# Mutating a minibinder against a ThiS family protein

The target is a ThiS family protein from Halobacteriales.

Target sequence: MCDIDISRSLAARVGAQEAHVGVREGDTVRDVIDRLVDLYGSQVASGMLDGNRLRSDVIAVRNPDTDHESVTADTTLQPGDSLEFHLTSEHEKVSGSA

Starting binder: SLFDNPELAVRVYAAGDPQLRRGLLNSVKYLKEFEERAKRGELSPQERKDLIKILDEFRDFLRKEGKPALAQVFANLRIRIFGL

The predicted pose of the binder on its target:
């Protein structure tokens, strides 16, 4: 199971904010997005993906409580991982806080 | 008019495309929350810019898909929230 959080502005683009989807060992970020597409429709794919990659203004972070680095659509996941999706503009604001 | 109620407009104009209807209804729900915050002066400059881009992308995408009534829902929502 993977917990998914989508930032408020990105949620308006994609039509989803929170989800829990099944994940098997070896599944990728793209596989998770595909499952979100099954749940919420192709708007998720158009809002997050550019072909096989995340859109250039979308950042994905695996296990945000422990990682600060973004991941790609091809990054593999484990059951129990969490994903957080942001717009790049939202990520930059976080870095500027005191 | 129907464009004064974006949720109803999406239900009507996307009735033949259940997946699109579901996604757009969810987006309208989140945009309505932002609209309420905008009325109280609570949108950040970043949120304002991001939402204008989102509304413009929906309008442009829906026009390309041959769905001008749906595109107009988001064009009108842009005007209602942001005055442009």
């Amino acid at each position: 199971m993977c917990d998914i959080d989508i930032s408020r502005s990105l949620a308006a683009r994609v039509g989803a904010q929170e989800a829990h989807v099944g994940v098997r060992e070896g599944d990728t970020v793209r596989d998770v997005i595909d499952r979100l597409v099954d749940l919420y429709g192709s708007q998720v794919a158009s809002g997050m993906l550019d072909g096989n990659r995340l859109r250039s203004d979308v950042i994905a972070v695996r296990n945000p409580d422990t990682d600060h680095e973004s991941v790609t659509a091809d990054t593999t996941l484990q059951p129990g991982d969490s994903l957080e999706f942001h717009l790049t503009s939202e990520h930059e604001k976080v870095s500027g806080s005191a | 008019s129907l464009f004064d109620n974006p949720e109803l407009a999406v239900r009507v104009y996307a009735a033949g495309d259940p997946q699109l209807r579901r996604g757009l209804l969810n987006s309208v729900k989140y945009l309505k929350e932002f609209e309420e915050r905008a009325k109280r002066g609570e949108l950040s400059p970043q949120e304002r810019k991001d939402l204008i881009k989102i509304l413009d992308e929906f309008r442009d995408f829906l026009r390309k898909e041959g769905k001008p009534a749906l595109a107009q829902v988001f064009a009108n929502l842009r005007i209602r929230i942001f005055g442009l």

Every structure and every change in binding described here comes from prediction, not measurement.

## 1. Tyr30 to Leu and Asp50 to Trp

The first design mutates the binder's Tyr30 to Leu and Asp50 to Trp, and it ranks about the same as the start. On helix 2, Tyr30 lies against target Ala11, Ala12, Gly15, Ala16 and Gln17, whereas the smaller leucine reaches only Ala11 and Ala12. On helix 3, Trp50 gives up the aspartate's hydrogen bond to target Ser89, but it removes a negative charge near target Glu90 and adds packing against Ser9 and Ala12. The gains and losses may cancel. The starting binder remains the current lead.

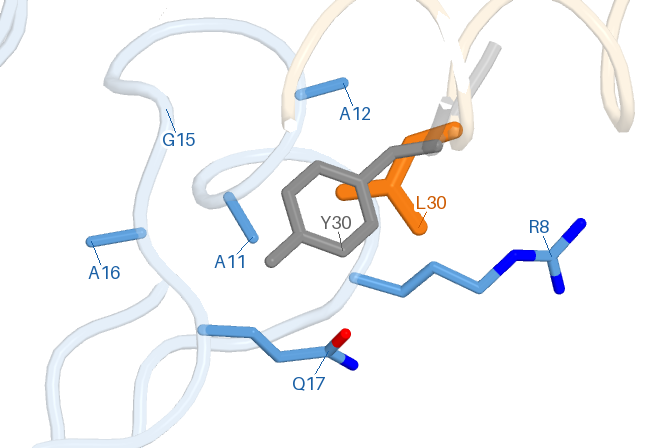
Tyr30 to Leu beside target Ala11, Ala12, Gly15, Ala16 and Gln17, with the old side chain in gray, the new one in orange and target residues in blue. The close-ups each come from a single predicted structure, whose polar contacts are dashed; a bond that most other predictions lack is treated as absent in the text.

## 2. Arg22 to Phe and Glu57 to Gln

Changing Arg22 to Phe and Glu57 to Gln leaves the modelled interaction essentially unchanged. Position 22, on helix 2, trades a hydrogen bond to the backbone of target Leu39 for packing against Tyr40. Position 57, on helix 3, loses its salt bridge with target Arg55, but the neutral amide hydrogen-bonds to target Arg13 and Ser46, which may compensate. Neither mutation is kept.

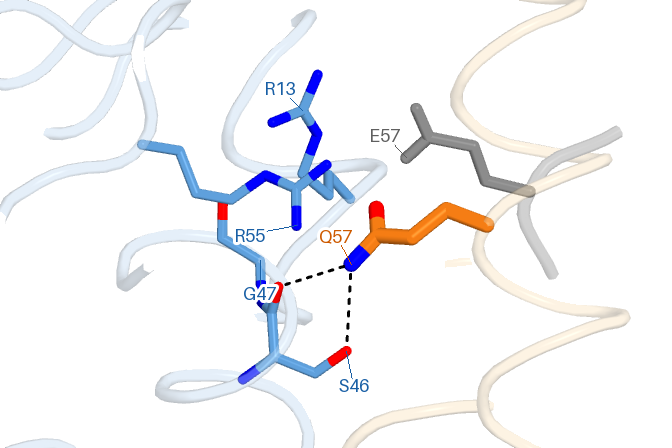
Glu57 to Gln, with target Arg13, Ser46 and Arg55.

## 3. Glu57 to Lys

Glu57 to Lys, made alone, ranks far worse. The glutamate pairs with target Arg55, while the lysine design cannot be placed reliably on the target, so its contacts are unknown. A likely cause is repulsion from target Arg55 and nearby Arg13. That would fit design 2, where a neutral side chain is tolerated here. Glu57 stays.

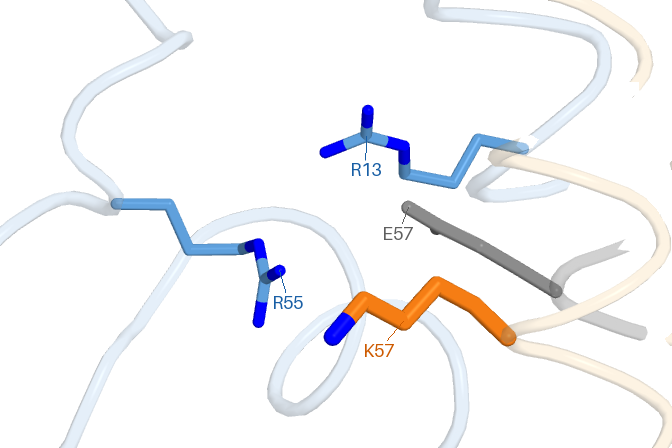
Glu57 to Lys, with target Arg13 and Arg55.

## 4. Gln19 to Pro

With Gln19 to Pro, the modelled interaction gets stronger. This helix 2 position moves from touching target Gly41 to resting against Asp38. Elsewhere, binder Phe61 gains contact with target Ser42 and Gln43, and binder Ser27 loses a hydrogen bond to that glutamine.

The same Phe61 contacts appear in designs 1 and 2 without a net benefit, so they are unlikely to be the whole explanation. Proline restricts the backbone and often suits the beginning of a helix, so it may steady this end of the interface. This design becomes the current lead.

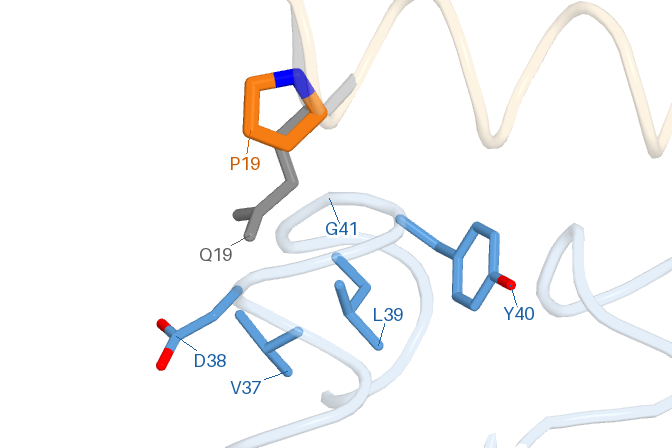
Gln19 to Pro near target Asp38, Tyr40 and Gly41, with the old binder laid onto the new pose.

## 5. Asn26 to Leu and Leu31 to Ile

Together, Asn26 to Leu and Leu31 to Ile are expected to hurt binding greatly. Both sit on helix 2. Asn26 hydrogen-bonds to the backbone of target Gly15. Leucine spreads over target Gly15, Ala16, Gln17 and Tyr40, but its side chain cannot make that bond. Ile31, which branches closer to the backbone, loses the contact that Leu31 has with target Ala12. Broader nonpolar contact apparently fails to repay these losses, though either mutation could be responsible. Both are dropped.

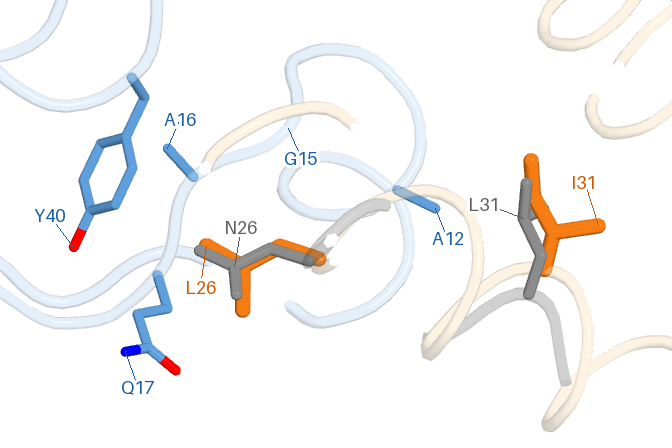
Asn26 to Leu and Leu31 to Ile, with target Ala12, Gly15, Ala16, Gln17 and Tyr40.

## 6. Gly23 to Phe and Asn26 to Tyr

The design carrying Gly23 to Phe and Asn26 to Tyr ranks far below the current lead and is set aside. Gly23, on helix 2, only grazes target Gly15, Tyr40 and Gln43. The prediction gives no dependable arrangement for the mutant complex, so any explanation is tentative. A ring may crowd the space that glycine leaves open, and replacing Asn26 removes the amide that bonds to target Gly15.

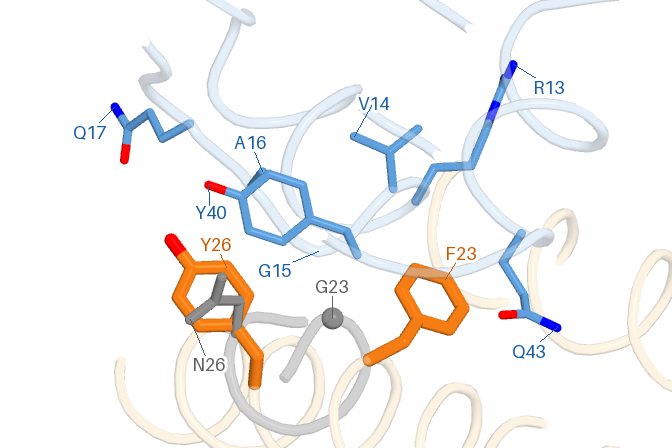
Gly23 to Phe and Asn26 to Tyr, with the target's Arg13 to Gln17 stretch, Tyr40 and Gln43.

## 7. Asn26 to Phe and Phe34 to His

The modelled interaction gets weaker with Asn26 to Phe and Phe34 to His. Phe26 lies against target Ala11, Ala12 and Gln17 instead of bonding to the Gly15 backbone. Farther along helix 2, Phe34 covers target Arg8 and Ser9, but the smaller, more polar histidine finds no lasting contact. Either loss could account for the result, and the current lead is unchanged.

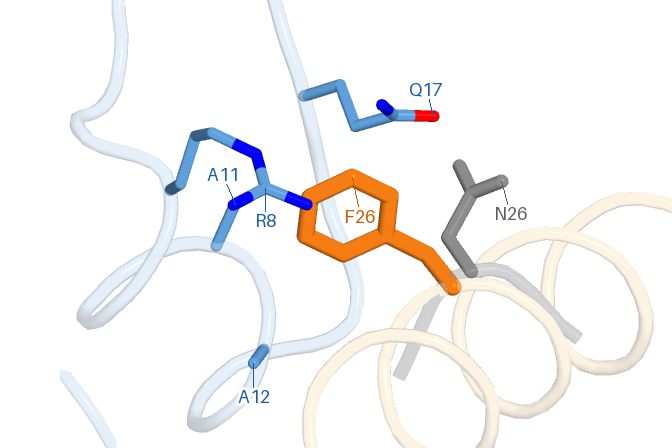
Asn26 to Phe near target Ala11, Ala12 and Gln17, with the old binder superimposed on the new pose.

## 8. Arg37 to Glu and Arg78 to Lys

Mutating Arg37 to Glu and Arg78 to Lys is expected to help. In the current lead, Arg37 on helix 2 has no stable partner, whereas glutamate forms a salt bridge with target Arg8. Binder Glu47 also pairs with Arg8, although binder Glu57 loses a salt bridge to target Arg13. Position 78, on helix 4, makes no persistent target contact before or after.

Charge complementarity around Arg8 is the more plausible explanation, but the mutations are not tested separately. Both pass into the new current lead.

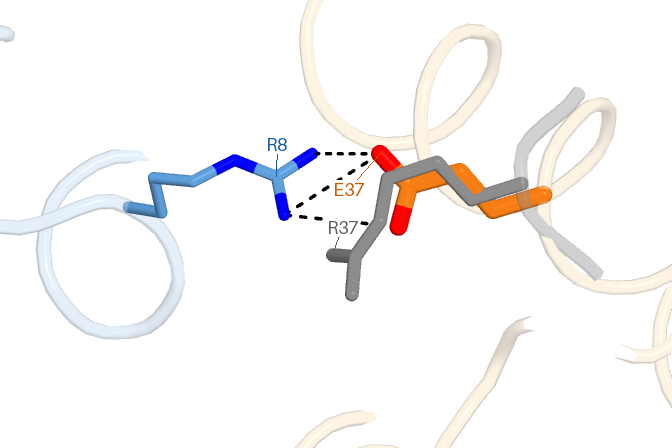
Arg37 to Glu, with target Arg8.

## 9. Tyr30 to Ile, Phe58 to Leu and Leu62 to Met

This design combines Tyr30 to Ile, Phe58 to Leu and Leu62 to Met, and it ranks better. Ile30 stays on target Ala11 and Ala12 but lets go of Ala16 and Gln17. On helix 3, Leu58 keeps the phenylalanine's contact with target Gln43 but not with Arg13. Met62 brushes Gln43, where Leu62 has no regular target contact.

The main additions lie elsewhere: binder Leu24 meets target Gln43, binder Ile54 meets target Ser9, and binder Glu57 regains its salt bridge with target Arg13. Trimming the aromatic side chains may let their neighbours settle closer, though no single mutation can take the credit. All three are carried forward in the current lead.

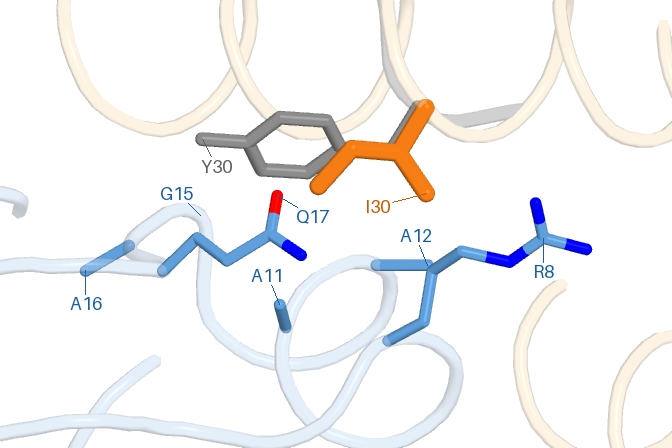
Tyr30 to Ile, with target Ala11, Ala12, Ala16 and Gln17.

## 10. Gly23 to Tyr and Leu31 to Val

Gly23 to Tyr with Leu31 to Val makes the modelled interaction much weaker. Tyr23 hydrogen-bonds to the backbone of target Arg13 and presses against Val14, Gly15 and Gln43. However, binder Pro19 comes away from target Asp38 and Tyr40, and binder Leu24 from target Gln43. The shorter Val31 hardly reaches target Ala12, on which Leu31 rests. The tyrosine may act as a wedge, making its own contacts at its neighbours' expense. The current lead holds.

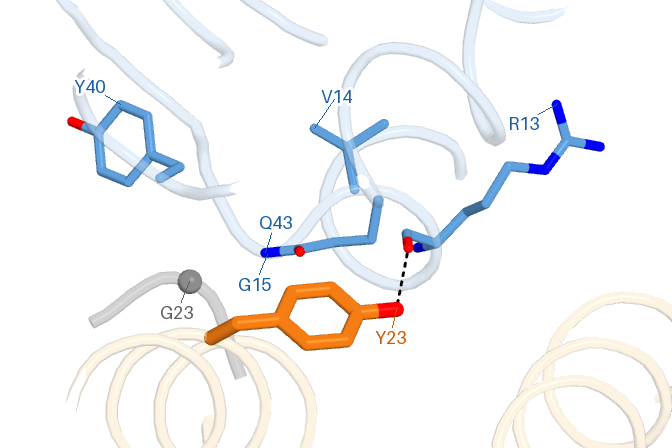
Gly23 to Tyr, with target Arg13, Val14, Gly15, Tyr40 and Gln43.

## 11. Lys49 to Glu

Lys49 to Glu makes little difference to the ranking. Neither side chain at this helix 3 position engages the target consistently. Nearby, binder Lys53 loses its salt bridge with target Asp57 but also escapes the positive charges of target Arg13 and Arg55, changes that may offset each other. The mutation is not adopted.

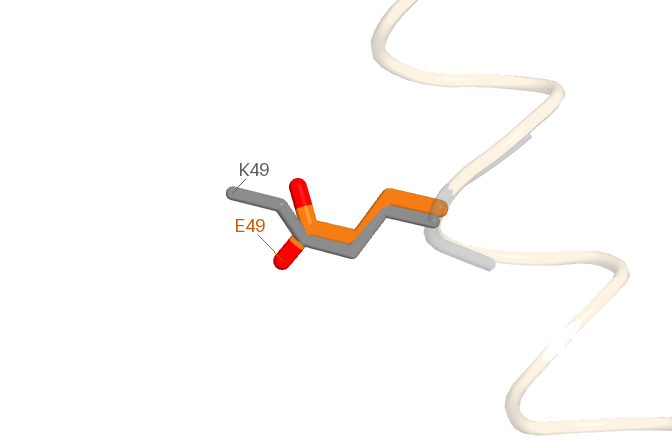
Lys49 to Glu, with no target residue close enough to be drawn.

## 12. Arg22 to Met and Ser27 to Phe

With Arg22 to Met and Ser27 to Phe, the design ranks far worse. Met22 still touches target Tyr40 but loses the arginine's hydrogen bond to the Leu39 backbone. Ser27, also on helix 2, bonds to the backbone of target Ala12 and Gly15, while phenylalanine merely leans on Ala12. Binder Leu31 and Phe34 lose contact with target Ala12 and Ser9, respectively.

Design 2 tolerates losing Arg22, so suspicion falls on the bulk at position 27, although that mutation is not isolated. Neither is retained.

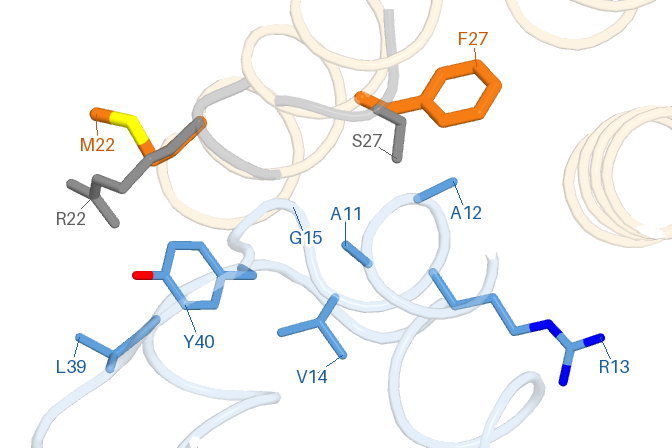
Ser27 to Phe and Arg22 to Met, with target Ala12, Gly15, Leu39 and Tyr40.

## 13. Gln46 to Leu, Glu47 to Val and Phe61 to His

Three mutations on helix 3, Gln46 to Leu, Glu47 to Val and Phe61 to His, are together expected neither to help nor to hurt. Leu46 preserves contact with target Ser89, and position 47 swaps a glancing contact with target Arg8 for one with Ser9. His61 remains against target Ser42 and Gln43 and forms hydrogen bonds to Ser42 and Ser46. Such bonds compete with bonds to water, which may explain the lack of a net gain. The current lead stays.

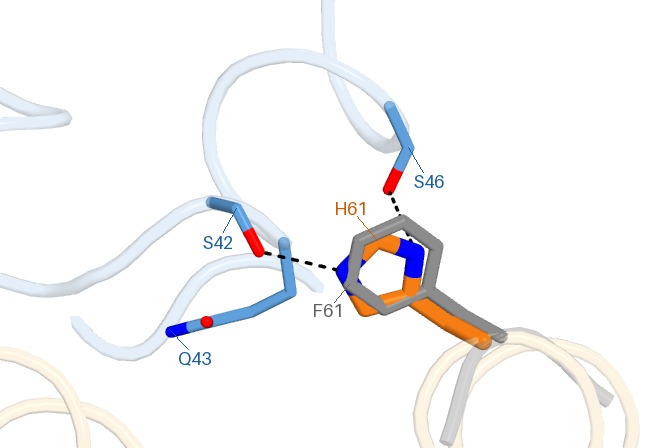
Phe61 to His, with target Ser42, Gln43 and Ser46.

## 14. Gly23 to Gln and Asn26 to Leu

Pairing Gly23 to Gln with Asn26 to Leu weakens the modelled interaction. Gln23 bonds to the backbone of target Val14 and contacts Gly15, Tyr40, Gly41 and Gln43. Leu26 touches target Gly15 and Ala16 but lacks the asparagine's hydrogen bond. As in design 10, binder Pro19 and Leu24 lose their packing, suggesting that even a flexible side chain at position 23 displaces this part of the helix. Both mutations are discarded.

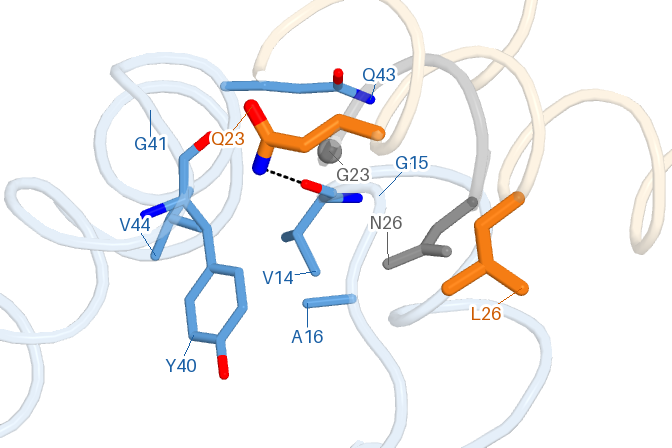
Gly23 to Gln and Asn26 to Leu, with target Val14, Gly15, Ala16, Tyr40 and Gln43.

## 15. Arg40 to Lys

After Arg40 to Lys, the design ranks about level with the current lead, which stays in place. This helix 2 mutation preserves the positive charge, and neither residue makes sustained contact with the target, so a neutral result is unsurprising.

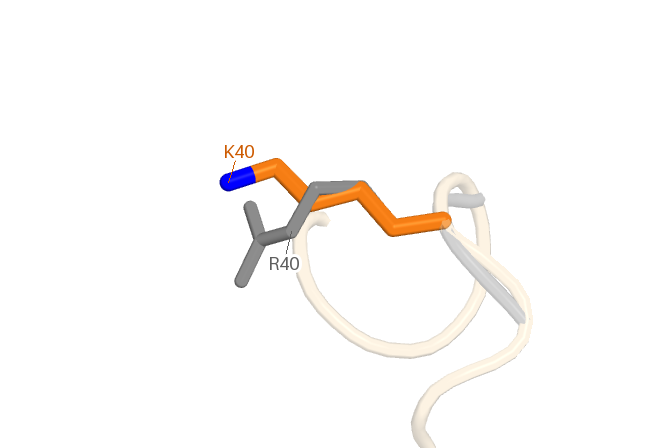
Arg40 to Lys, with no target residue near enough to show.

## 16. Gly23 to Trp

On its own, Gly23 to Trp is expected to hurt. Tryptophan hydrogen-bonds to the backbone of target Arg13 and lies against Gln43, yet binder Pro19 again leaves target Asp38 and Tyr40, and binder Leu24 leaves target Gln43. With no accompanying mutation, this is the clearest evidence that glycine's small size lets the surrounding helix sit close. Gly23 stays.

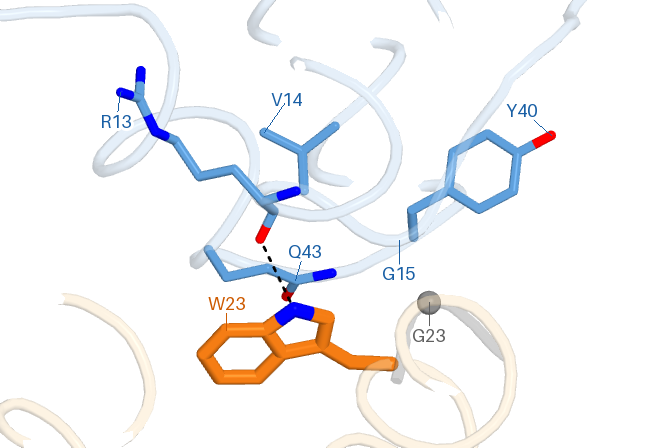
Gly23 to Trp, with target Arg13, Gly15, Tyr40 and Gln43.

## 17. Ser27 to Asn, Lys53 to Arg and Met62 to Phe

The modelled interaction holds roughly steady with Ser27 to Asn, Lys53 to Arg and Met62 to Phe. Asn27 bonds to the backbone of target Ala12 and Arg13 and to Gln43, so it appears to fill serine's polar role. Arg53 keeps the salt bridge with target Asp57 and remains near the like charge of Arg13. Phe62, like methionine, only skims target Gln43. None of these mutations is kept.

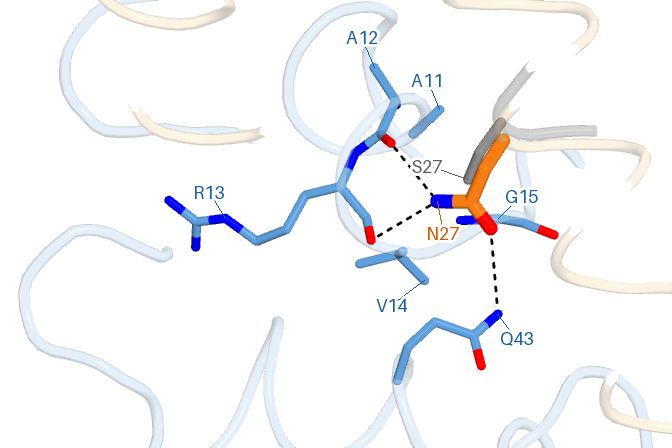
Ser27 to Asn, with target Ala12, Arg13, Gly15 and Gln43.

## The best design

Design 9 is the best of the series and ranks far better than the start, with a confidently predicted interface. It carries Gln19 to Pro, Tyr30 to Ile, Arg37 to Glu, Phe58 to Leu, Leu62 to Met and Arg78 to Lys.

Final binder: SLFDNPELAVRVYAAGDPPLRRGLLNSVKILKEFEEEAKRGELSPQERKDLIKILDELRDFMRKEGKPALAQVFANLKIRIFGL

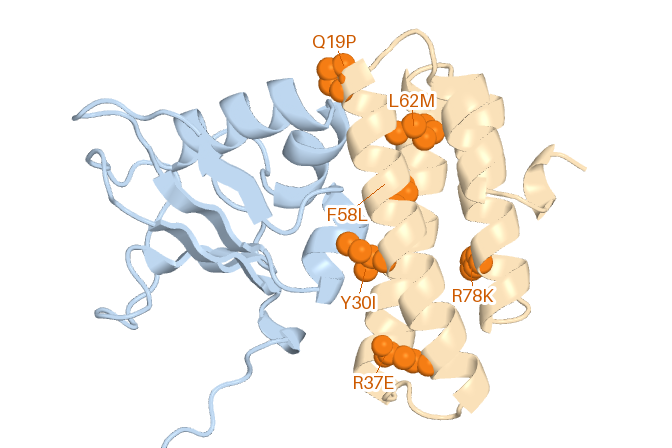
The whole final complex, with the target in pale blue, the binder in pale orange and side chains that differ from the start as orange spheres.

## What this target wants from a binder

The predictions favor a helix 2 that lies close to the target, with proline at 19 against target Asp38 and Tyr40 and glycine at 23. They also favor compact polar side chains at 26 and 27 that can hydrogen-bond to the target backbone around Ala12 and Gly15: asparagine at 26, and serine or asparagine at 27.

Hydrophobic residues supply the surrounding packing. Binder Ile30, Leu31, Phe34 and Ile54 cover the target helix from Arg8 to Arg13, while binder Leu24, Leu58 and Phe61 gather around target Gln43. The target's arginines are best met with acidic side chains, binder Glu37 facing Arg8 and binder Glu57 facing Arg13 and Arg55.

The clearest things to avoid are a positive charge at 57 and bulk at 23. Designs that replace Asn26, put a large ring at 27, or alter Leu31 or Phe34 also rank worse, though always with another mutation present. Overall, the predictions favor preserving the fit of neighbouring residues over adding contacts at any one position.